Q: The target is a DeoR family transcriptional regulator from Burkholderiales, possibly a single domain of it: MRTRSAALAVNERQRKILERLMEAGDGGFLGGMTADKYSKITGASKATATRDLADLLQKDLLLVEGVGKATRYVVNVAGWNGTPG

The starting nanobody, numbered sequentially along its chain, is: QVQLVESGGGLVQPGGSLRLSCAASGFTVDDFIMAWFRQAPGKEREGVSWLLAGSGAATYVDSVKDRFTISRHNANNTVYLQMNMLKPEDTAIYYCAAKAFTNVPGIDPTRAYWGQGTQVTVSS

Here is the predicted structure of the unmutated complex.
């Protein structure tokens, strides 16, 4: 049975998406990603895309920007969790 | 154990340059997302630059683009921030930070690791 620590790894789909966001960020840290774009780029189902994006939010690698149908995922420029130390 | 130590800060005139260093121990800088953040007095901490693990893809906040360059030197396990054409608004404490992409013994992949910071002051 697999351990829960293996489920915390950034998977290949997620790495690809982060690379795309960083390469496309002409305005600095910002770039737009949606669940639909994620699915198209990675070939993943909508359910998998939603799960992968939620995992990146939990890890503070992405932030959610916008409201309602304008919601998109961007690279976290606000700051990572933790205290300088 | 993870440790990040920044150095290279100081007082510099507008238009000047500084190179910040972030010496890492307890992990290999090529295996982590490395980043610089800064915090000016009375302001929230903000991201400055990210350097992605492996490929070394880099991004910058617009206010420093074309003036700052992040780089990684694997031989000495150090990340640098070259800062050129410095302005008074660049005055801040600069922090090095790291996050793992994969599970590494003793490393929490949900946590960011931070240095203590180095002061950069741009003033006449």
């Amino acid at each position: 049975m697999r351990t829960r620590s293996a489920a915390l790894a950034v998977n290949e789909r997620q790495r690809k998406i982060l690379e795309r966001l960083m390469e496309a960020g002409d305005g600095g840290f910002l770039g737009g990603m949606t669940a639909d774009k994620y699915s198209k780029i990675t070939g993943a189902s909508k359910a998998t895309a939603t799960r992968d994006l939620a995992d990146l939010l939990q890890k503070d690698l992405l932030l959610v920007e916008g409201v309602g149908k304008a919601t998109r995922y961007v690279v976290n420029v606000a700051g990572w969790n933790g205290t300088p130390g | 154990q993870v440790q990040l130590v920044e150095s290279g800060g100081g007082l510099v005139q507008p238009g000047g340059s500084l190179r910040l260093s972030c010496a890492a121990s307890g992990f290999t800088v090529d295996d982590f997302i490395m980043a610089w953040f800064r915090q000016a007095p009375g302001k929230e901490r903000e991201g400055v630059s990210w350097l992605l693990a492996g490929s070394g893809a880099a991004t910058y906040v617009d206010s420093v683009k074309d003036r700052f360059t992040i780089s990684r030197h694997n031989a000495n396990n150090t990340v640098y921030l070259q800062m050129n054409m410095l302005k008074p608004e660049d005055t801040a404490i600069y922090y090095c930070a790291a996050k793992a992409f994969t599970n590494v013994p003793g490393i929490d992949p949900t946590r960011a690791y931070w240095g203590q910071g180095t002061q950069v002051t741009v003033s006449s």

A: All structures and binding outcomes here are computed predictions, not measurements.

Q: What do the binder swaps Ile33→Val, Ser55→Asn and Thr102→Pro do?

A: The variant ranks worse than the start and has no reliable pose. In the start, Ile33 in CDR1 rests against the target's Leu61 and Trp80, Ser55 in CDR2 hydrogen-bonds to its Glu19, and Thr102 in CDR3 has no stable contact. Valine shortens a hydrophobic contact and proline restricts the backbone, but the cause is unresolved.

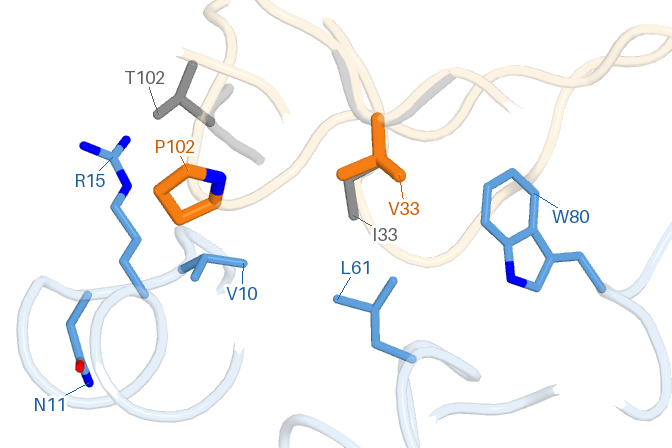
Thr102→Pro and Ile33→Val are laid onto the earlier pose near target Val10, Arg15, Leu61 and Trp80, with old side chains gray, new ones orange and target residues blue. Here and below, any dashes link polar atoms that lie close in one sampled model; some don't hold up in repeat predictions, and the text doesn't count them.

Q: And Ile33→Lys, Ala58→Ser and Ala98→Gln?

A: Computed binding goes down, and the model cannot place the binder confidently. Ala58 only grazes the target's Met22, and Ala98 its Trp80. All three swaps put polar groups beside hydrophobic surface, and burying lysine's charge could be especially costly.

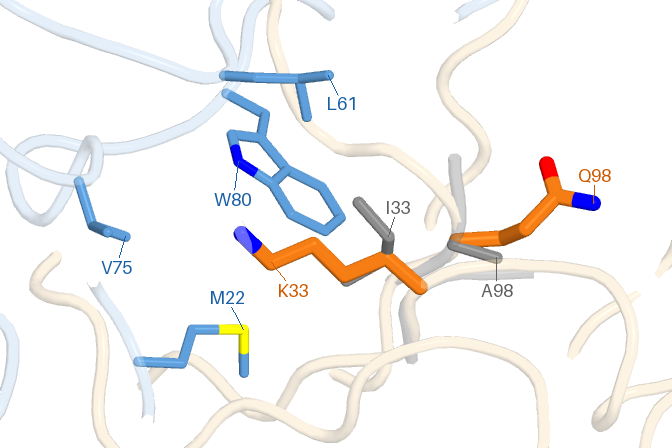
Ile33→Lys and Ala98→Gln are overlaid on the earlier pose by target Leu61 and Trp80.

Q: What about Ala35→Ser, Ala98→Val and Pro109→Ile?

A: This ranks lower too, with an uncertain pose. Ala35 lies against the target's Trp80, and Pro109 against its Leu8. A hydroxyl may suit the tryptophan poorly, or CDR3 may need proline's stiffness.

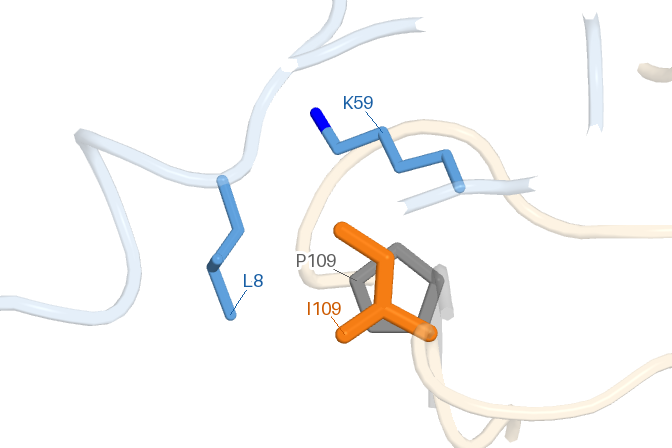
Pro109→Ile is laid onto the earlier pose near target Leu8 and Lys59.

Q: Suppose Ile33→Val comes with Lys99→Leu?

A: The variant ranks worse and finds no dependable placement. The binder's Lys99 has two roles: it hydrogen-bonds to the backbone of target Lys59 and lies against Leu61 and Trp80. Leucine's side chain cannot make that bond, though the shorter Val33 may also contribute.

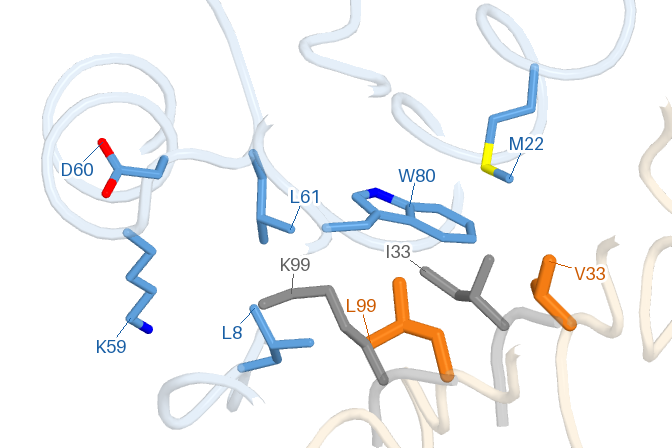
Lys99→Leu and Ile33→Val appear with target Lys59, Leu61 and Trp80.

Q: How do Trp50→Tyr and Lys99→Phe fare?

A: Computed binding drops, without a trustworthy pose. Trp50 in CDR2 spans the target's Met22, Leu61, Val75, Asn76 and Trp80. Tyrosine probably covers less of that patch, while phenylalanine gives up the hydrogen bond of Lys99.

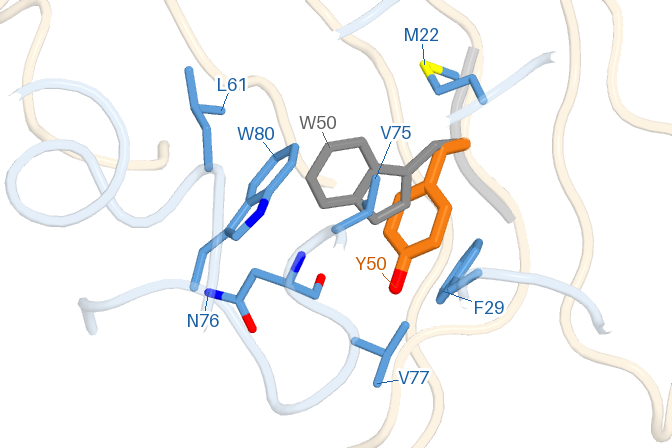
Trp50→Tyr is overlaid on the earlier pose among target Met22, Leu61, Val75 and Trp80.

Q: What happens with Ala58→Val, Thr59→Met and Phe101→Leu?

A: This variant ranks better and becomes the best design so far. Thr59 only brushes the target's Met22 and Gly25, whereas the longer, flexible methionine settles against both and reaches Val75. Leu101 keeps phenylalanine's backbone hydrogen bond to target Val10 and its contacts with Val10 and Arg15. Val58 stays peripheral, and the binder's Trp50 loses Val75 and Asn76. Met59 is a plausible source of the gain, but it is not tested alone.

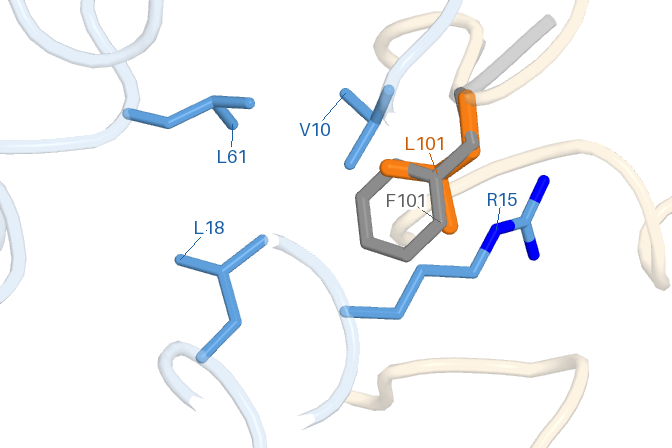
Phe101→Leu is shown with target Val10, Arg15, Leu18 and Leu61.

Q: From there, what do Leu52→Trp, Thr102→Lys and Thr110→Asn do?

A: They rank lower and leave the pose unresolved. Leu52 fits against the target's helical Leu18, Glu19 and Met22, where tryptophan may be too bulky. Thr102 skims its Ala9 and Arg15, so lysine could bring like charges together. Thr110 hardly meets its Ala6.

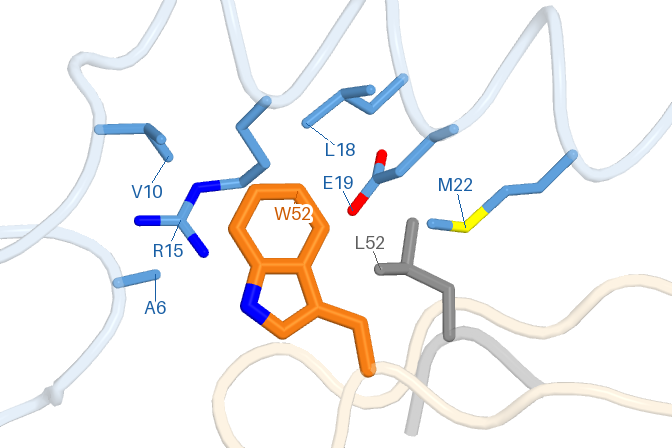
Leu52→Trp is shown by target Leu18, Glu19 and Met22.

Q: And Ala35→Gly, Met59→Ile and Ala98→Val?

A: The ranking is about the same, so the swaps are not kept. Gly35 has less contact with target Trp80, Val98 still only grazes it, and Ile59 trades methionine's fuller contacts for light ones with Met22 and Val77. A new salt bridge between binder Asp31 and target Arg15 may offset those losses.

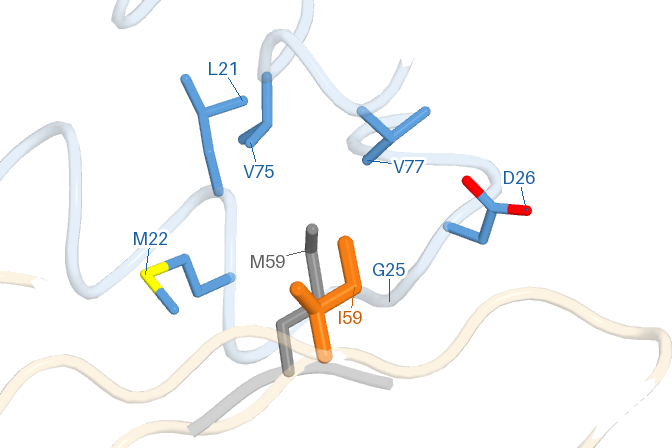
Met59→Ile appears near target Met22, Gly25, Val75 and Val77.

Q: What about Ile33→Leu with Lys99→Trp?

A: Computed binding goes down, and no convincing pose emerges. In the best design so far, both positions touch target Trp80, and Lys99 also contacts Asp60 and Leu61 while bonding to the Lys59 backbone. Every replacement of Lys99 so far fares worse, suggesting that its slim chain and charged tip matter, though each comes with another swap.

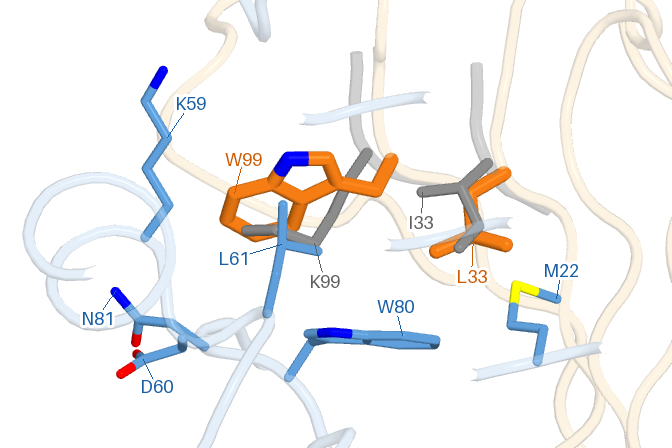
Lys99→Trp and Ile33→Leu are shown with target Lys59, Asp60, Leu61 and Trp80.

Q: How about Ile33→Val, Leu52→Phe and Arg111→Phe?

A: The variant ranks far worse, with no reliable placement. Another aromatic at 52 may crowd the target's helix, and valine may reach Trp80 less well. Arg111 has no stable target contact, so contacts do not explain any part it plays.

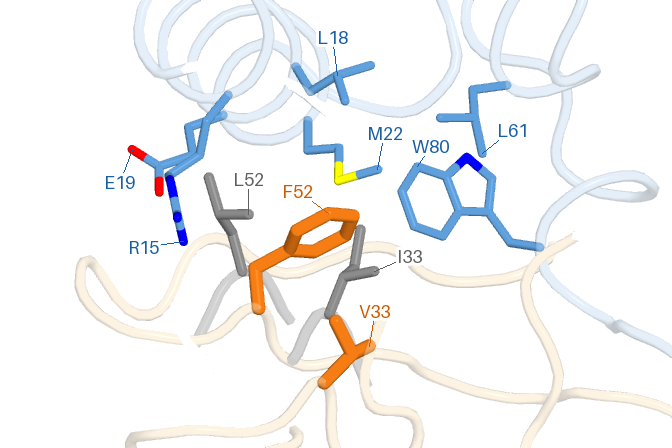
Leu52→Phe and Ile33→Val appear by target Leu18, Glu19, Met22 and Trp80.

Q: What comes of Ala98→Leu, Leu101→Lys and Ala112→Val?

A: Computed binding falls sharply, and the pose is uncertain. Lysine would put a positive charge where Leu101 meets the target's Val10 and positively charged Arg15. Both alanines border its Trp80, where larger side chains may not fit.

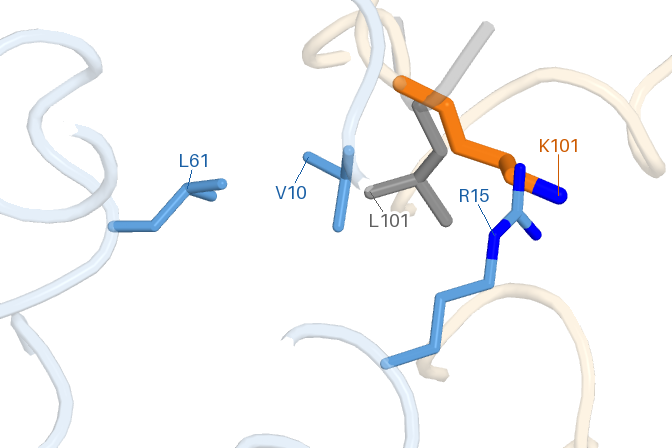
Leu101→Lys is laid onto the earlier pose near target Val10, Arg15 and Leu61.

Q: And Ile33→Met with Thr110→Arg?

A: The pair ranks far higher and gives the new best design so far. Met33 touches both Leu61 and Trp80 of the target, where isoleucine had kept only Trp80. Arg110 leaves threonine's faint contact with Ala6 to lie along target Gln58 and Lys59, and its backbone hydrogen-bonds to Asn81.

Elsewhere in CDR3, Leu101 and Asn103 gain backbone hydrogen bonds with target Ala9 and Ala7, and Thr102 bonds to Arg15. The longer side chains may help seat the whole loop, but their shares cannot be separated.

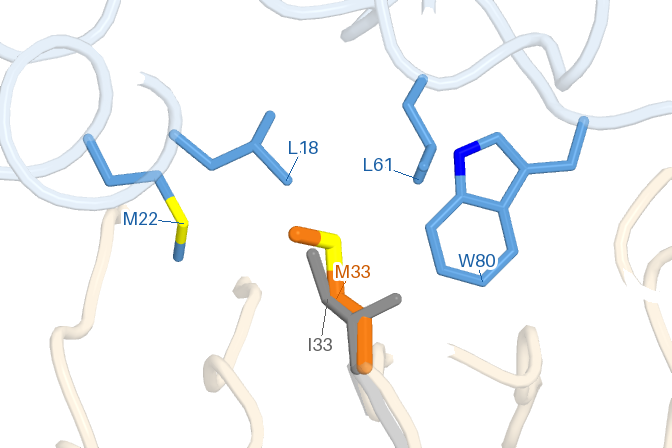
Ile33→Met is shown with target Leu18, Met22, Leu61 and Trp80.

Q: What if Met33→Ile and Leu101→Phe restore two starting residues?

A: That ranks far lower. Ile33 still touches target Leu61 and Trp80. Phe101 reaches Leu18 but loses the backbone bonds to Val10 and Arg15, while binder Thr102 loses its bond to Arg15 and Asn103 loosens from Ala7. New bonds from binder Ala53 to Arg15 and Ser55 to Glu19 evidently do not compensate. The ring may displace CDR3, though losing methionine could matter too.

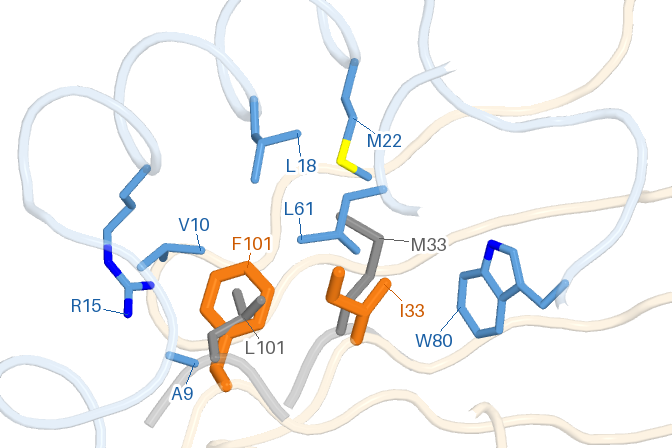
Leu101→Phe and Met33→Ile appear with target Val10, Arg15, Leu18, Leu61 and Trp80.

Q: What do Thr102→Ile and Asn103→Ile do?

A: Computed binding goes up, and both are carried forward. Ile102 gives up the hydrogen bond to target Arg15 and contacts Ala6. Ile103 loses asparagine's side-chain bond but keeps the backbone pairing with target Ala7, and adds Leu8 to its contacts with Ala7 and Ala9. This nonpolar stretch seems to suit hydrophobic partners, and branched isoleucines may also favor an extended backbone.

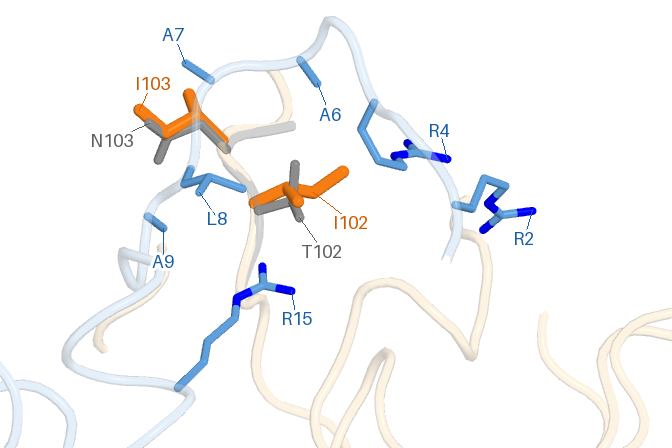
Asn103→Ile and Thr102→Ile are shown along target Ala6, Ala7, Leu8 and Ala9.

Q: And Met59→Thr with Ile102→Leu?

A: The variant ranks far worse. Thr59 keeps target Met22 but loses Gly25 and Val75, and Leu102 contacts Leu8 instead of Ala6. Binder Arg110 gains contact with Gln58, to no net benefit. Lost coverage at 59 may matter, but isoleucine there also loses those contacts in a variant that holds its rank, so the change at 102 could share the cause.

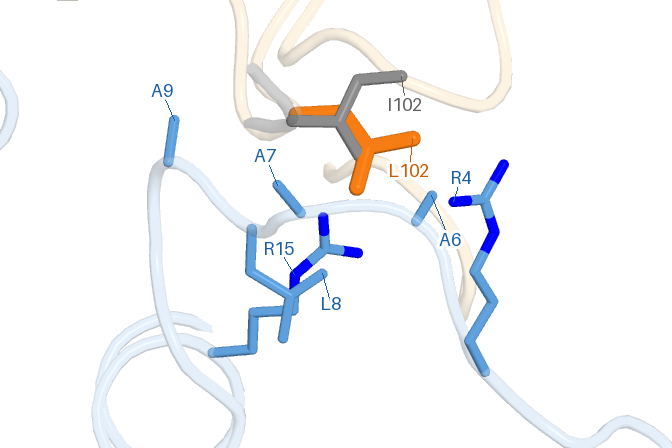
Ile102→Leu appears beside target Ala6, Ala7, Leu8 and Ala9.

Q: What about Gly54→Ala, Ser55→Arg and Arg111→Gln?

A: This ranks higher, and all three are kept. Ser55 only skims target Glu19, whereas arginine forms a salt bridge with it and lies along Arg15 and Lys16. Ala54 gains a light touch on Arg15, and Gln111 stays marginal near Asn81 and Gly82. Binder Ala57 and Arg110 also gain contacts, with Met22 and Gln58 respectively. The salt bridge is the likeliest contributor, though it is not isolated.

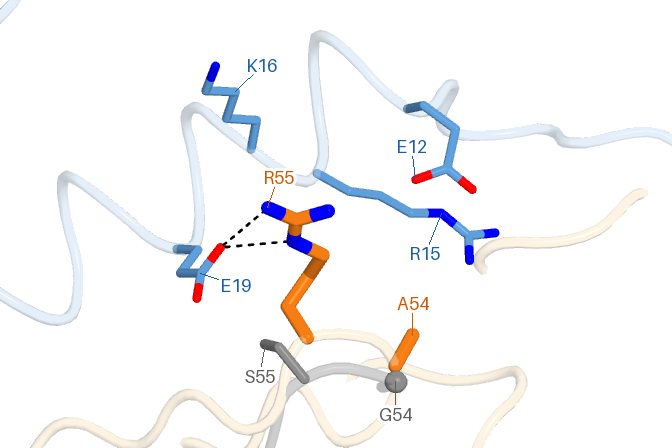
Ser55→Arg and Gly54→Ala are shown with target Arg15, Lys16 and Glu19.

Q: Which design is best overall?

A: That last variant, which ranks far better than the start and has a confidently predicted interface: QVQLVESGGGLVQPGGSLRLSCAASGFTVDDFMMAWFRQAPGKEREGVSWLLAARGAVMYVDSVKDRFTISRHNANNTVYLQMNMLKPEDTAIYYCAAKALIIVPGIDPRQAYWGQGTQVTVSS

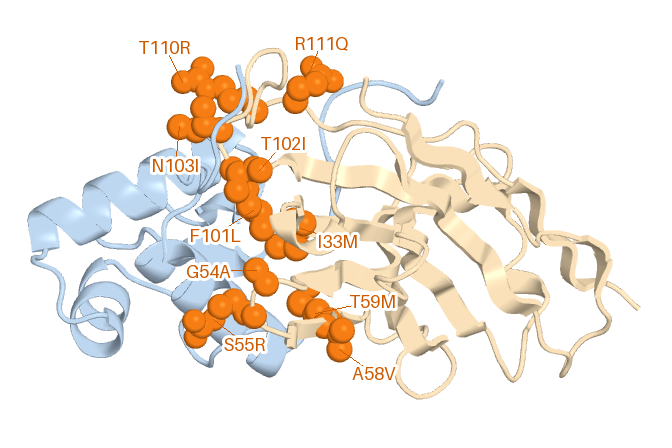
The whole final complex shows the target in pale blue, the binder in pale orange and side chains that differ from the start as orange spheres.

Q: What does this target want from a binder?

A: The predictions favor a hydrophobic surround for target Trp80, made by binder Met33, Phe37, Trp50 and Trp114, with small alanines at 35, 97 and 112. Lys99 joins it while hydrogen-bonding to the target's Lys59 backbone. Framework Arg45, Gly47 and Tyr95, never varied, hold the target's C-terminal loop.

Around the target's helix, they favor leucine at 52, methionine at 59 to reach Met22 and Val75, and arginine at 55 to pair with Glu19. In CDR3, they favor aliphatic Leu101, Ile102 and Ile103 along target residues 6 to 10, with backbone pairing intact, and a long Arg110 beside Gln58.

Lower-ranking variants suggest avoiding aromatics at 52 and 101, valine or lysine at 33, lysine at 101 or 102, and hydrophobic replacements for Lys99. Since swaps always come in groups, each preference remains an inference.